# Case study: an antibody Fv against an Arm DNA-binding domain-containing protein from Alistipes

Target, which may be one domain of the full protein: MKRTTFSVVFFCKKTKLTKKGTAPIYARITTSGRSTEIYTQCRIEPEHWNQRLERCMLRDPVSTQINGILATYRTNILAAYG

Starting antibody, heavy chain (HC) and light chain (LC), each numbered sequentially from its first residue: VH: EVKLHQSGAELVNPGASVKISCKAPGYTITSSTIEWVKQRPGHGLEWIGEIYARTGYINYNEKFKDKATFTADTSSNTAYMQLSSLTSDDSAVYYCAKGLLRYWGQGTTVTVSS VL: DIELTQSPSSMYASLGERVTITCKASQDIEFDLNWFQQKPGKSPKTLIYHTDNLKDGVPSRFSGSGSGQDYSLIISSLEFEDMGIYYCLQESETRKTFGGGTKLELK

Co-folded model of the target and the binder:
Amino acid sequence: MKRTTFSVVFFCKKTKLTKKGTAPIYARITTSGRSTEIYTQCRIEPEHWNQRLERCMLRDPVSTQINGILATYRTNILAAYG
Amino acid sequence: EVKLHQSGAELVNPGASVKISCKAPGYTITSSTIEWVKQRPGHGLEWIGEIYARTGYINYNEKFKDKATFTADTSSNTAYMQLSSLTSDDSAVYYCAKGLLRYWGQGTTVTVSS
Amino acid sequence: DIELTQSPSSMYASLGERVTITCKASQDIEFDLNWFQQKPGKSPKTLIYHTDNLKDGVPSRFSGSGSGQDYSLIISSLEFEDMGIYYCLQESETRKTFGGGTKLELK
Repeated sequence: MKRTTFSVVFFCKKTKLTKKGTAPIYARITTSGRSTEIYTQCRIEPEHWNQRLERCMLRDPVSTQINGILATYRTNILAAYG
Repeated sequence: EVKLHQSGAELVNPGASVKISCKAPGYTITSSTIEWVKQRPGHGLEWIGEIYARTGYINYNEKFKDKATFTADTSSNTAYMQLSSLTSDDSAVYYCAKGLLRYWGQGTTVTVSS
Repeated sequence: DIELTQSPSSMYASLGERVTITCKASQDIEFDLNWFQQKPGKSPKTLIYHTDNLKDGVPSRFSGSGSGQDYSLIISSLEFEDMGIYYCLQESETRKTFGGGTKLELK
């Protein structure tokens, strides 16, 4: 019996931290053991990112918009891969 | 390890103002959310508000909107809280914190003389 | 404003006991609940954020749980260094509020 495994994980890539104090947020898509990463065009300070919850923990309008963008990415990726 | 350093204790007259500084050597403090907390002797903790200078976001607890003013200076990497029109009720220890209250300063004691 | 009621306001416990401190919110706060420890003369120290996330460097005997309006901090086996005052904080709304604190003393 064969099952296709699929996951989407958002993460803040701290190795790409800039002098402004922010790092890019990527989506890691894994299918059947193979991974690809998509840049979400969002950035946040790593100390404001919660990896367990995969979201920004700030309440300012920009951070709230980032969380909305990430939710949209998740929905679109899940729809594309089923 | 992030260590926040606050300015020293203040003894001030009623009606005066005081400005407390908060600094995190080695980090860009003005690009972080900085929060301020009040603790009076024998009382608990009160959240005063927060500043997130990168986006221009400032959020005061309504109780403190006419008492506290937050600023941040990127050239000195320092956040400030000014308390105005001081009364004895403002005598307290004031803390700054960053990273959504994960790293705290040592506190600044403000004493308003009678 | 969201009110947080901590229980008990103070308590005595023996070394090695399991200690539970509760924090009840006046409305659903959707897991936006943090726990802090403060020892005399010291700054507050963050223990747990967002209900059950243990901050790096905090001993694993501390844990958090809860949902909706009801949250708990648990110390699985009390140690001498755990004496102090414990506070909860909600971040569910733009105005954050602390609980009244729970003083934990050795029996």

Structures and binding effects alike are computed from models, and none has been tested at the bench.

1. The first trial makes two swaps together, HC p.Thr33Tyr and HC p.Tyr52Lys, and predicted affinity decreases. In the parent sequence, Thr33 in CDR-H1 hydrogen-bonds through its backbone to target His48 and packs against target Leu58. Tyr52 in CDR-H2 hydrogen-bonds to target Glu45 and lies against Glu45, His48, Leu58 and Asp60. The model finds no reliable placement for the double variant, so its new contacts cannot be read. Lysine could in principle pair with the acidic residues here, but it lacks tyrosine's aromatic ring, and that may matter more. Tyr33 is also much bulkier than threonine, and the trial cannot say which swap does the harm. The parent sequence stays as it was.

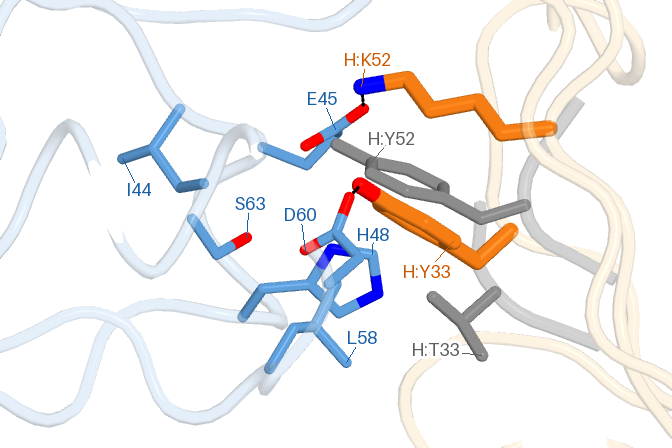
HC p.Thr33Tyr and HC p.Tyr52Lys, with the old side chains in gray, the new ones in orange and target residues, including Glu45, His48, Leu58 and Asp60, in blue. Each close-up shows one of several predicted models, with close polar atoms joined by dashes; the text follows the consensus of the predictions, so the two can differ.

2. With LC p.Thr51Asp, predicted affinity is essentially unchanged. Thr51 sits in CDR-L2 and has no lasting contact with the target. Asp51 forms a salt bridge with target Arg52, a sensible match of opposite charges. A likely reason for the lack of benefit is that both charged groups must give up water to pair, which can cancel much of the gain. The swap is not carried forward.

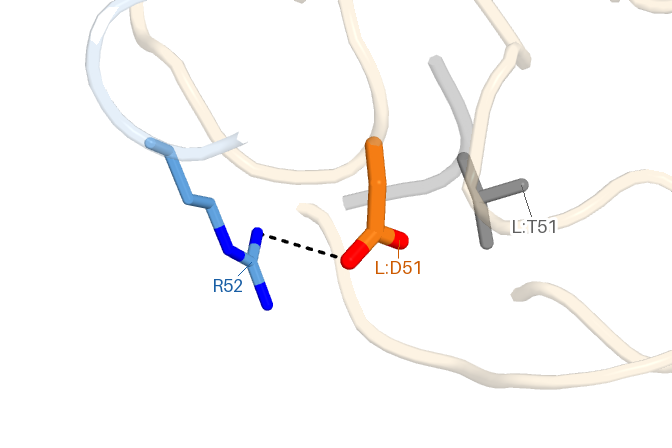
LC p.Thr51Asp beside target Arg52.

3. The next swap is HC p.Ser32Lys, and it decreases predicted affinity. Ser32, in CDR-H1, hydrogen-bonds to target Glu47. Lysine carries the charge that should attract a glutamate, yet the variant has no trustworthy modelled pose. Size is the simpler suspect: lysine is far longer than serine and may not fit where serine does. The parent sequence is kept.

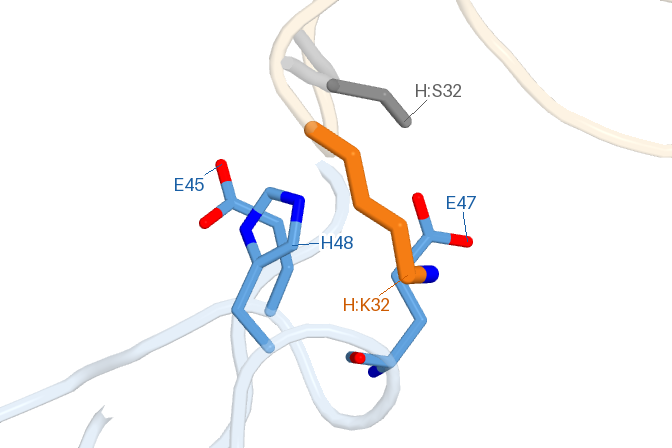
HC p.Ser32Lys laid onto the parent's pose, near target Glu45, Glu47 and His48.

4. HC p.Ser32Arg tests the same position with a different basic residue, and again predicted affinity decreases. The serine's hydrogen bond to target Glu47 is the contact at stake, and once more the model cannot settle on a pose for the variant. Arginine shares lysine's positive charge and its length, so the result agrees with the idea that a long side chain is poorly accommodated here, whatever its attraction to Glu47. The parent sequence does not change.

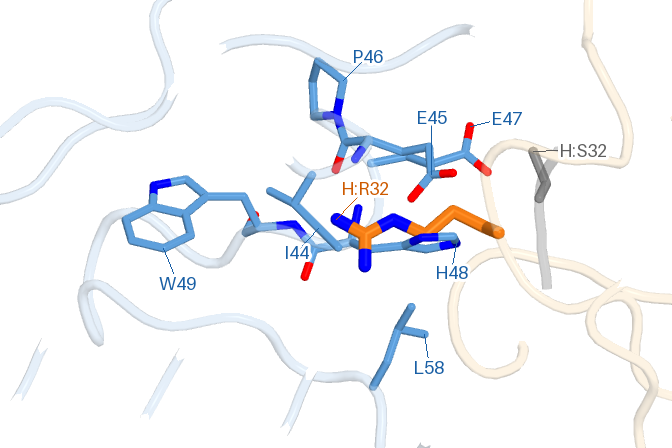
HC p.Ser32Arg laid onto the parent's pose, with target residues including Glu45, Glu47, His48 and Leu58.

5. Swapping in HC p.Thr28Gln leaves predicted affinity about where it was. Thr28 lies in CDR-H1 and only grazes target Lys19; Gln28 has no lasting contact at all. One uncharged polar residue replaces another at the edge of the interface, so little is probably lost or gained. The parent sequence still holds threonine here.

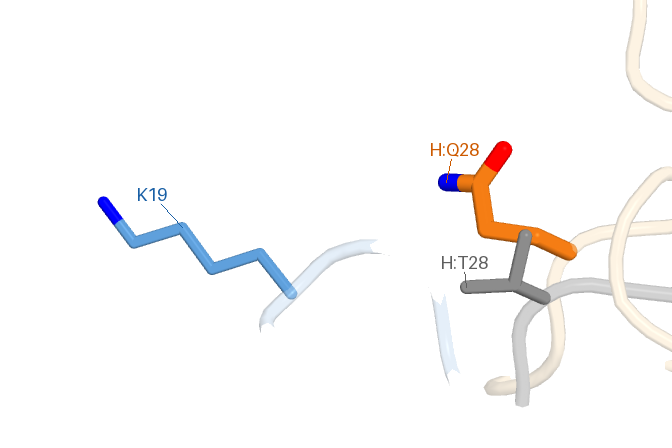
HC p.Thr28Gln near target Lys19.

6. Two neighbouring CDR-L3 swaps, LC p.Thr94Leu and LC p.Arg95Pro, come together, and predicted affinity increases. Neither original residue has a lasting target contact. Leu94 now packs against target Arg59, while Pro95 still touches nothing steadily. The heavy chain also resettles: Tyr52 gives up its hydrogen bond to Glu45 and its packing on Glu45 and His48, and instead packs on Arg59 and hydrogen-bonds to that residue's backbone. HC Arg54 gains a salt bridge with target Asp60. Leucine's nonpolar surface against the long arginine side chain may contribute, but the pair is not separated, so proline's share is unknown. Both swaps enter the parent sequence.

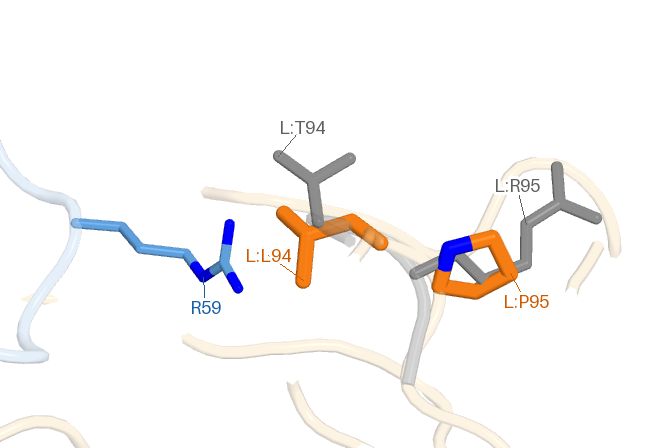
LC p.Thr94Leu and LC p.Arg95Pro near target Arg59, with the old binder laid onto the new pose.

7. HC p.Thr55Ile is tried next, and predicted affinity decreases sharply. Thr55, in CDR-H2, packs against target Val62. Isoleucine is more hydrophobic and might be expected to suit a valine, but the model gives no dependable pose for it. The known contact therefore does not explain the size of the loss; isoleucine's extra bulk, or the missing hydroxyl, may be responsible. Threonine stays in the parent sequence.

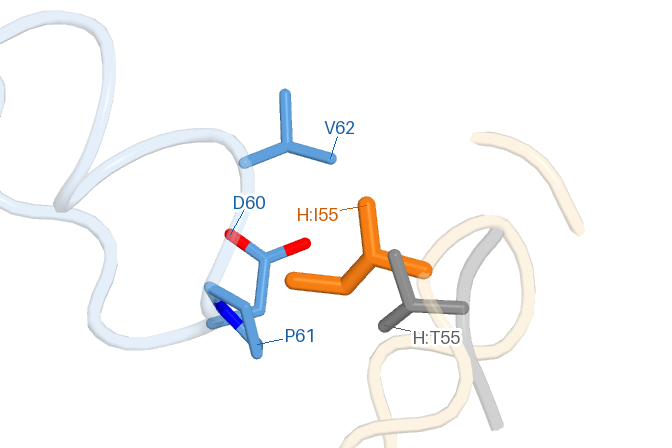
HC p.Thr55Ile laid onto the parent's pose, near target Asp60, Pro61 and Val62.

8. This trial pairs HC p.Tyr52His with LC p.Asp52Thr, and there is a large decrease in predicted affinity. In the current parent sequence, Tyr52 packs on target Leu58, Arg59 and Asp60 and hydrogen-bonds to the backbone of Arg59. On the other chain, Asp52 in CDR-L2 forms a salt bridge with target Arg52. The variant's pose is too uncertain to show what replaces these contacts. Histidine offers a smaller ring than tyrosine, and threonine has no charge to offer Arg52, so either swap could cost binding in the model. The parent sequence keeps both original residues.

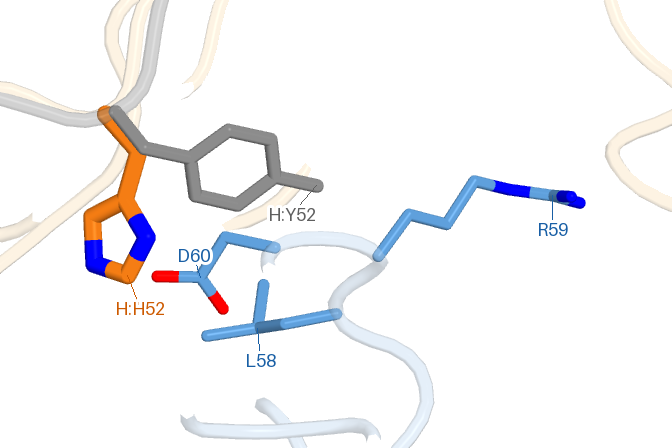
HC p.Tyr52His laid onto the parent's pose, near target Leu58, Arg59 and Asp60.

9. For LC p.Leu94Glu, predicted affinity decreases sharply. Leu94 is the CDR-L3 residue that packs on target Arg59. Glutamate has the opposite charge to that arginine, so simple attraction would argue for the swap, yet no reliable pose emerges. The nonpolar surface that leucine provides is probably worth more at this spot than a negative charge. Leucine remains in the parent sequence.

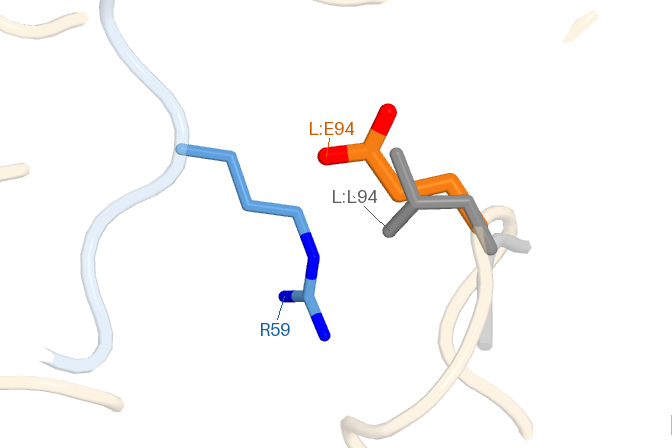
LC p.Leu94Glu near target Arg59.

10. Two CDR-H2 swaps, HC p.Arg54Tyr and HC p.Tyr57Gln, are made at once, and the fall in predicted affinity is large. Arg54 forms a salt bridge with target Asp60 and a hydrogen bond to Ser63. Tyr57 packs across Arg59, Asp60 and Pro61. The model does not place the variant with confidence. Tyrosine cannot supply arginine's charge, and glutamine cannot supply tyrosine's ring, so both changes plausibly hurt, though their shares cannot be divided. The parent sequence is untouched.

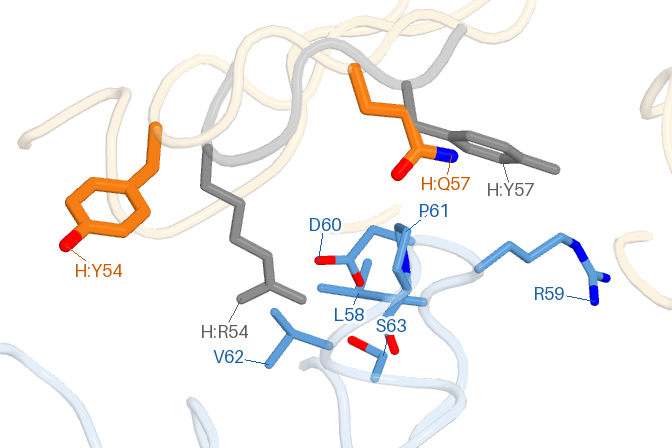
HC p.Arg54Tyr and HC p.Tyr57Gln, with target residues including Arg59, Asp60, Pro61 and Ser63.

11. HC p.Ser32Thr returns to the CDR-H1 position of trials 3 and 4, and predicted affinity increases. In the current parent sequence, Ser32 hydrogen-bonds to target His48 rather than to Glu47, and Thr32 keeps that bond. The listed contacts therefore do not account for the gain. Threonine adds only a methyl group while retaining the hydroxyl, a modest change in size that the site may accept where lysine and arginine are too long. Thr32 joins the parent sequence.

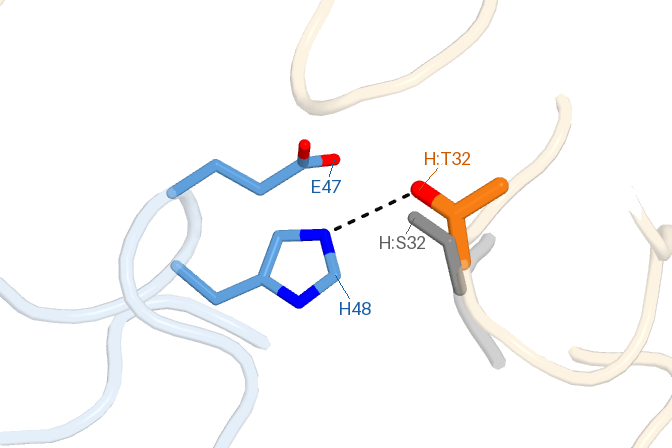
HC p.Ser32Thr near target Glu47 and His48.

12. Predicted affinity is essentially unchanged by LC p.Glu30Ile. Glu30, in CDR-L1, forms a salt bridge with target Arg55. Ile30 loses it and merely brushes target Leu53. The salt bridge may therefore add little net binding, since its attraction is partly paid for in lost water. The parent sequence retains the glutamate.

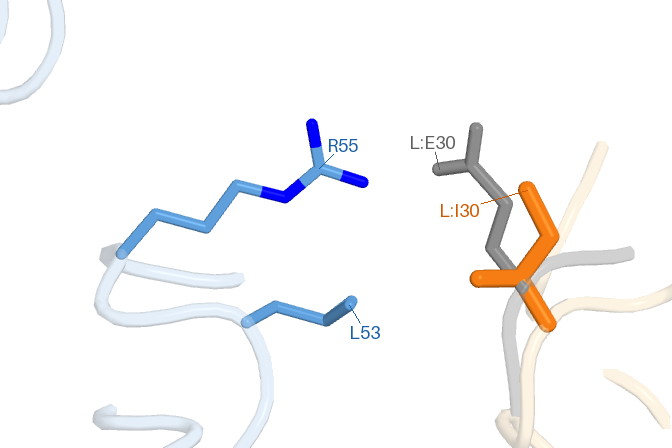
LC p.Glu30Ile near target Leu53 and Arg55.

13. LC p.Glu30Ile is combined with LC p.Glu93Lys, and predicted affinity again stays about level. Ile30 behaves as before, exchanging the salt bridge with Arg55 for a slight touch on Leu53. At position 93, in CDR-L3, glutamate and lysine alike make only marginal contact with target Arg59. That weak contact may be why reversing the charge has no visible effect in this pairing. Neither swap is adopted.

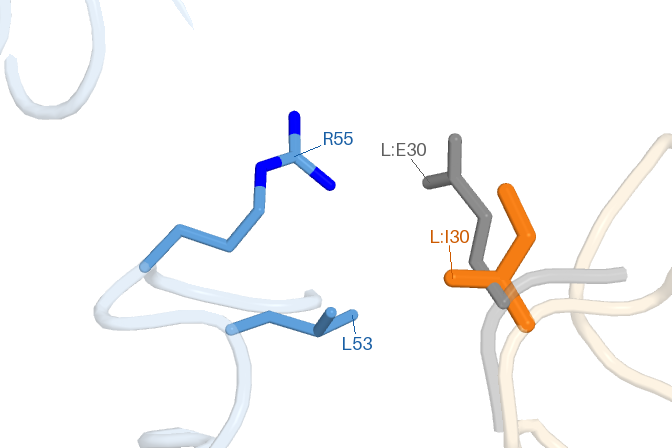
LC p.Glu30Ile, from the paired trial with LC p.Glu93Lys, near target Leu53 and Arg55.

14. With LC p.Asp32Leu, predicted affinity increases. Asp32 lies in CDR-L1. In the starting antibody it forms a salt bridge with target Arg59, but in the current parent sequence it only skims Asn50, Leu53 and Met57. Leu32 packs firmly on Leu53 and Met57, and LC His50 gains a hydrogen bond to Asn50. In exchange, HC Arg54 and HC Thr55 lose their packing on Val62. A nonpolar side chain facing two nonpolar target residues is the likely source of the gain. Leu32 is carried forward.

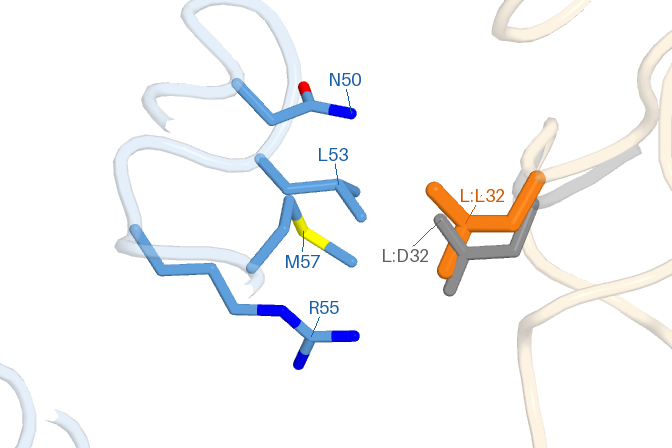
LC p.Asp32Leu near target Asn50, Leu53, Arg55 and Met57.

15. LC p.Glu93Lys is now made alone, and predicted affinity decreases. Both the old and the new residue barely reach target Arg59. Elsewhere, HC Leu100 gains packing on Met57, but HC Thr32 loses its hydrogen bond to His48 and LC His50 loses its backbone hydrogen bond to Arg52. Placing a positive charge near Arg59 could be unfavorable, yet the same swap is neutral in trial 13, alongside Ile30 and before Leu32 is present. Its effect seems to depend on context, and the contacts do not settle why. The parent sequence keeps Glu93.

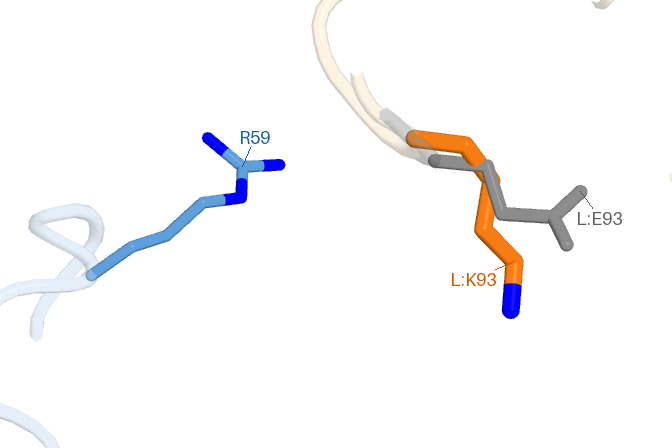
LC p.Glu93Lys near target Arg59.

The best design overall is the one reached in trial 14. It differs from the starting antibody by HC p.Ser32Thr, LC p.Asp32Leu, LC p.Thr94Leu and LC p.Arg95Pro, and its predicted affinity is far higher.

Final antibody: VH: EVKLHQSGAELVNPGASVKISCKAPGYTITSTTIEWVKQRPGHGLEWIGEIYARTGYINYNEKFKDKATFTADTSSNTAYMQLSSLTSDDSAVYYCAKGLLRYWGQGTTVTVSS VL: DIELTQSPSSMYASLGERVTITCKASQDIEFLLNWFQQKPGKSPKTLIYHTDNLKDGVPSRFSGSGSGQDYSLIISSLEFEDMGIYYCLQESELPKTFGGGTKLELK

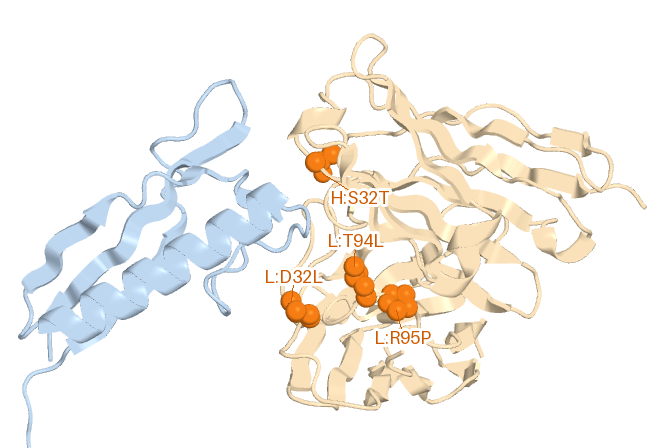
The whole final complex, with the target in pale blue, the binder in pale orange and the side chains that differ from the start as orange spheres.

What this target wants from a binder, according to the predictions, is a heavy chain that grips the stretch from Glu47 to Ser63 and a light chain that covers Asn50 to Arg59. In CDR-H2, they favor aromatic rings at HC 52 and 57, packed around Arg59 and Asp60, and a positive charge at HC 54 to meet Asp60. These lessons carry some doubt, because each of those positions is changed only alongside another. HC 55 favors threonine over isoleucine; in the final model it hydrogen-bonds to Asp60. HC 32 favors a small hydroxyl residue, threonine above serine, and long basic side chains are best avoided there.

On the light chain, the predictions favor leucine at LC 32, against Leu53 and Met57, and at LC 94, against Arg59, where glutamate is to be avoided. Proline at LC 95 is unproven by itself. Aspartate at LC 52 pairs with Arg52 and is worth keeping, though its removal is tested only together with a change at HC 52. New or existing salt bridges at the rim, at LC 51 and LC 30, appear to matter little, and lysine at LC 93 is a risk without a clear benefit. HC Leu100, HC Arg102 and LC His50 also touch the target in the final model, but no trial changes them, so their importance rests on contacts alone.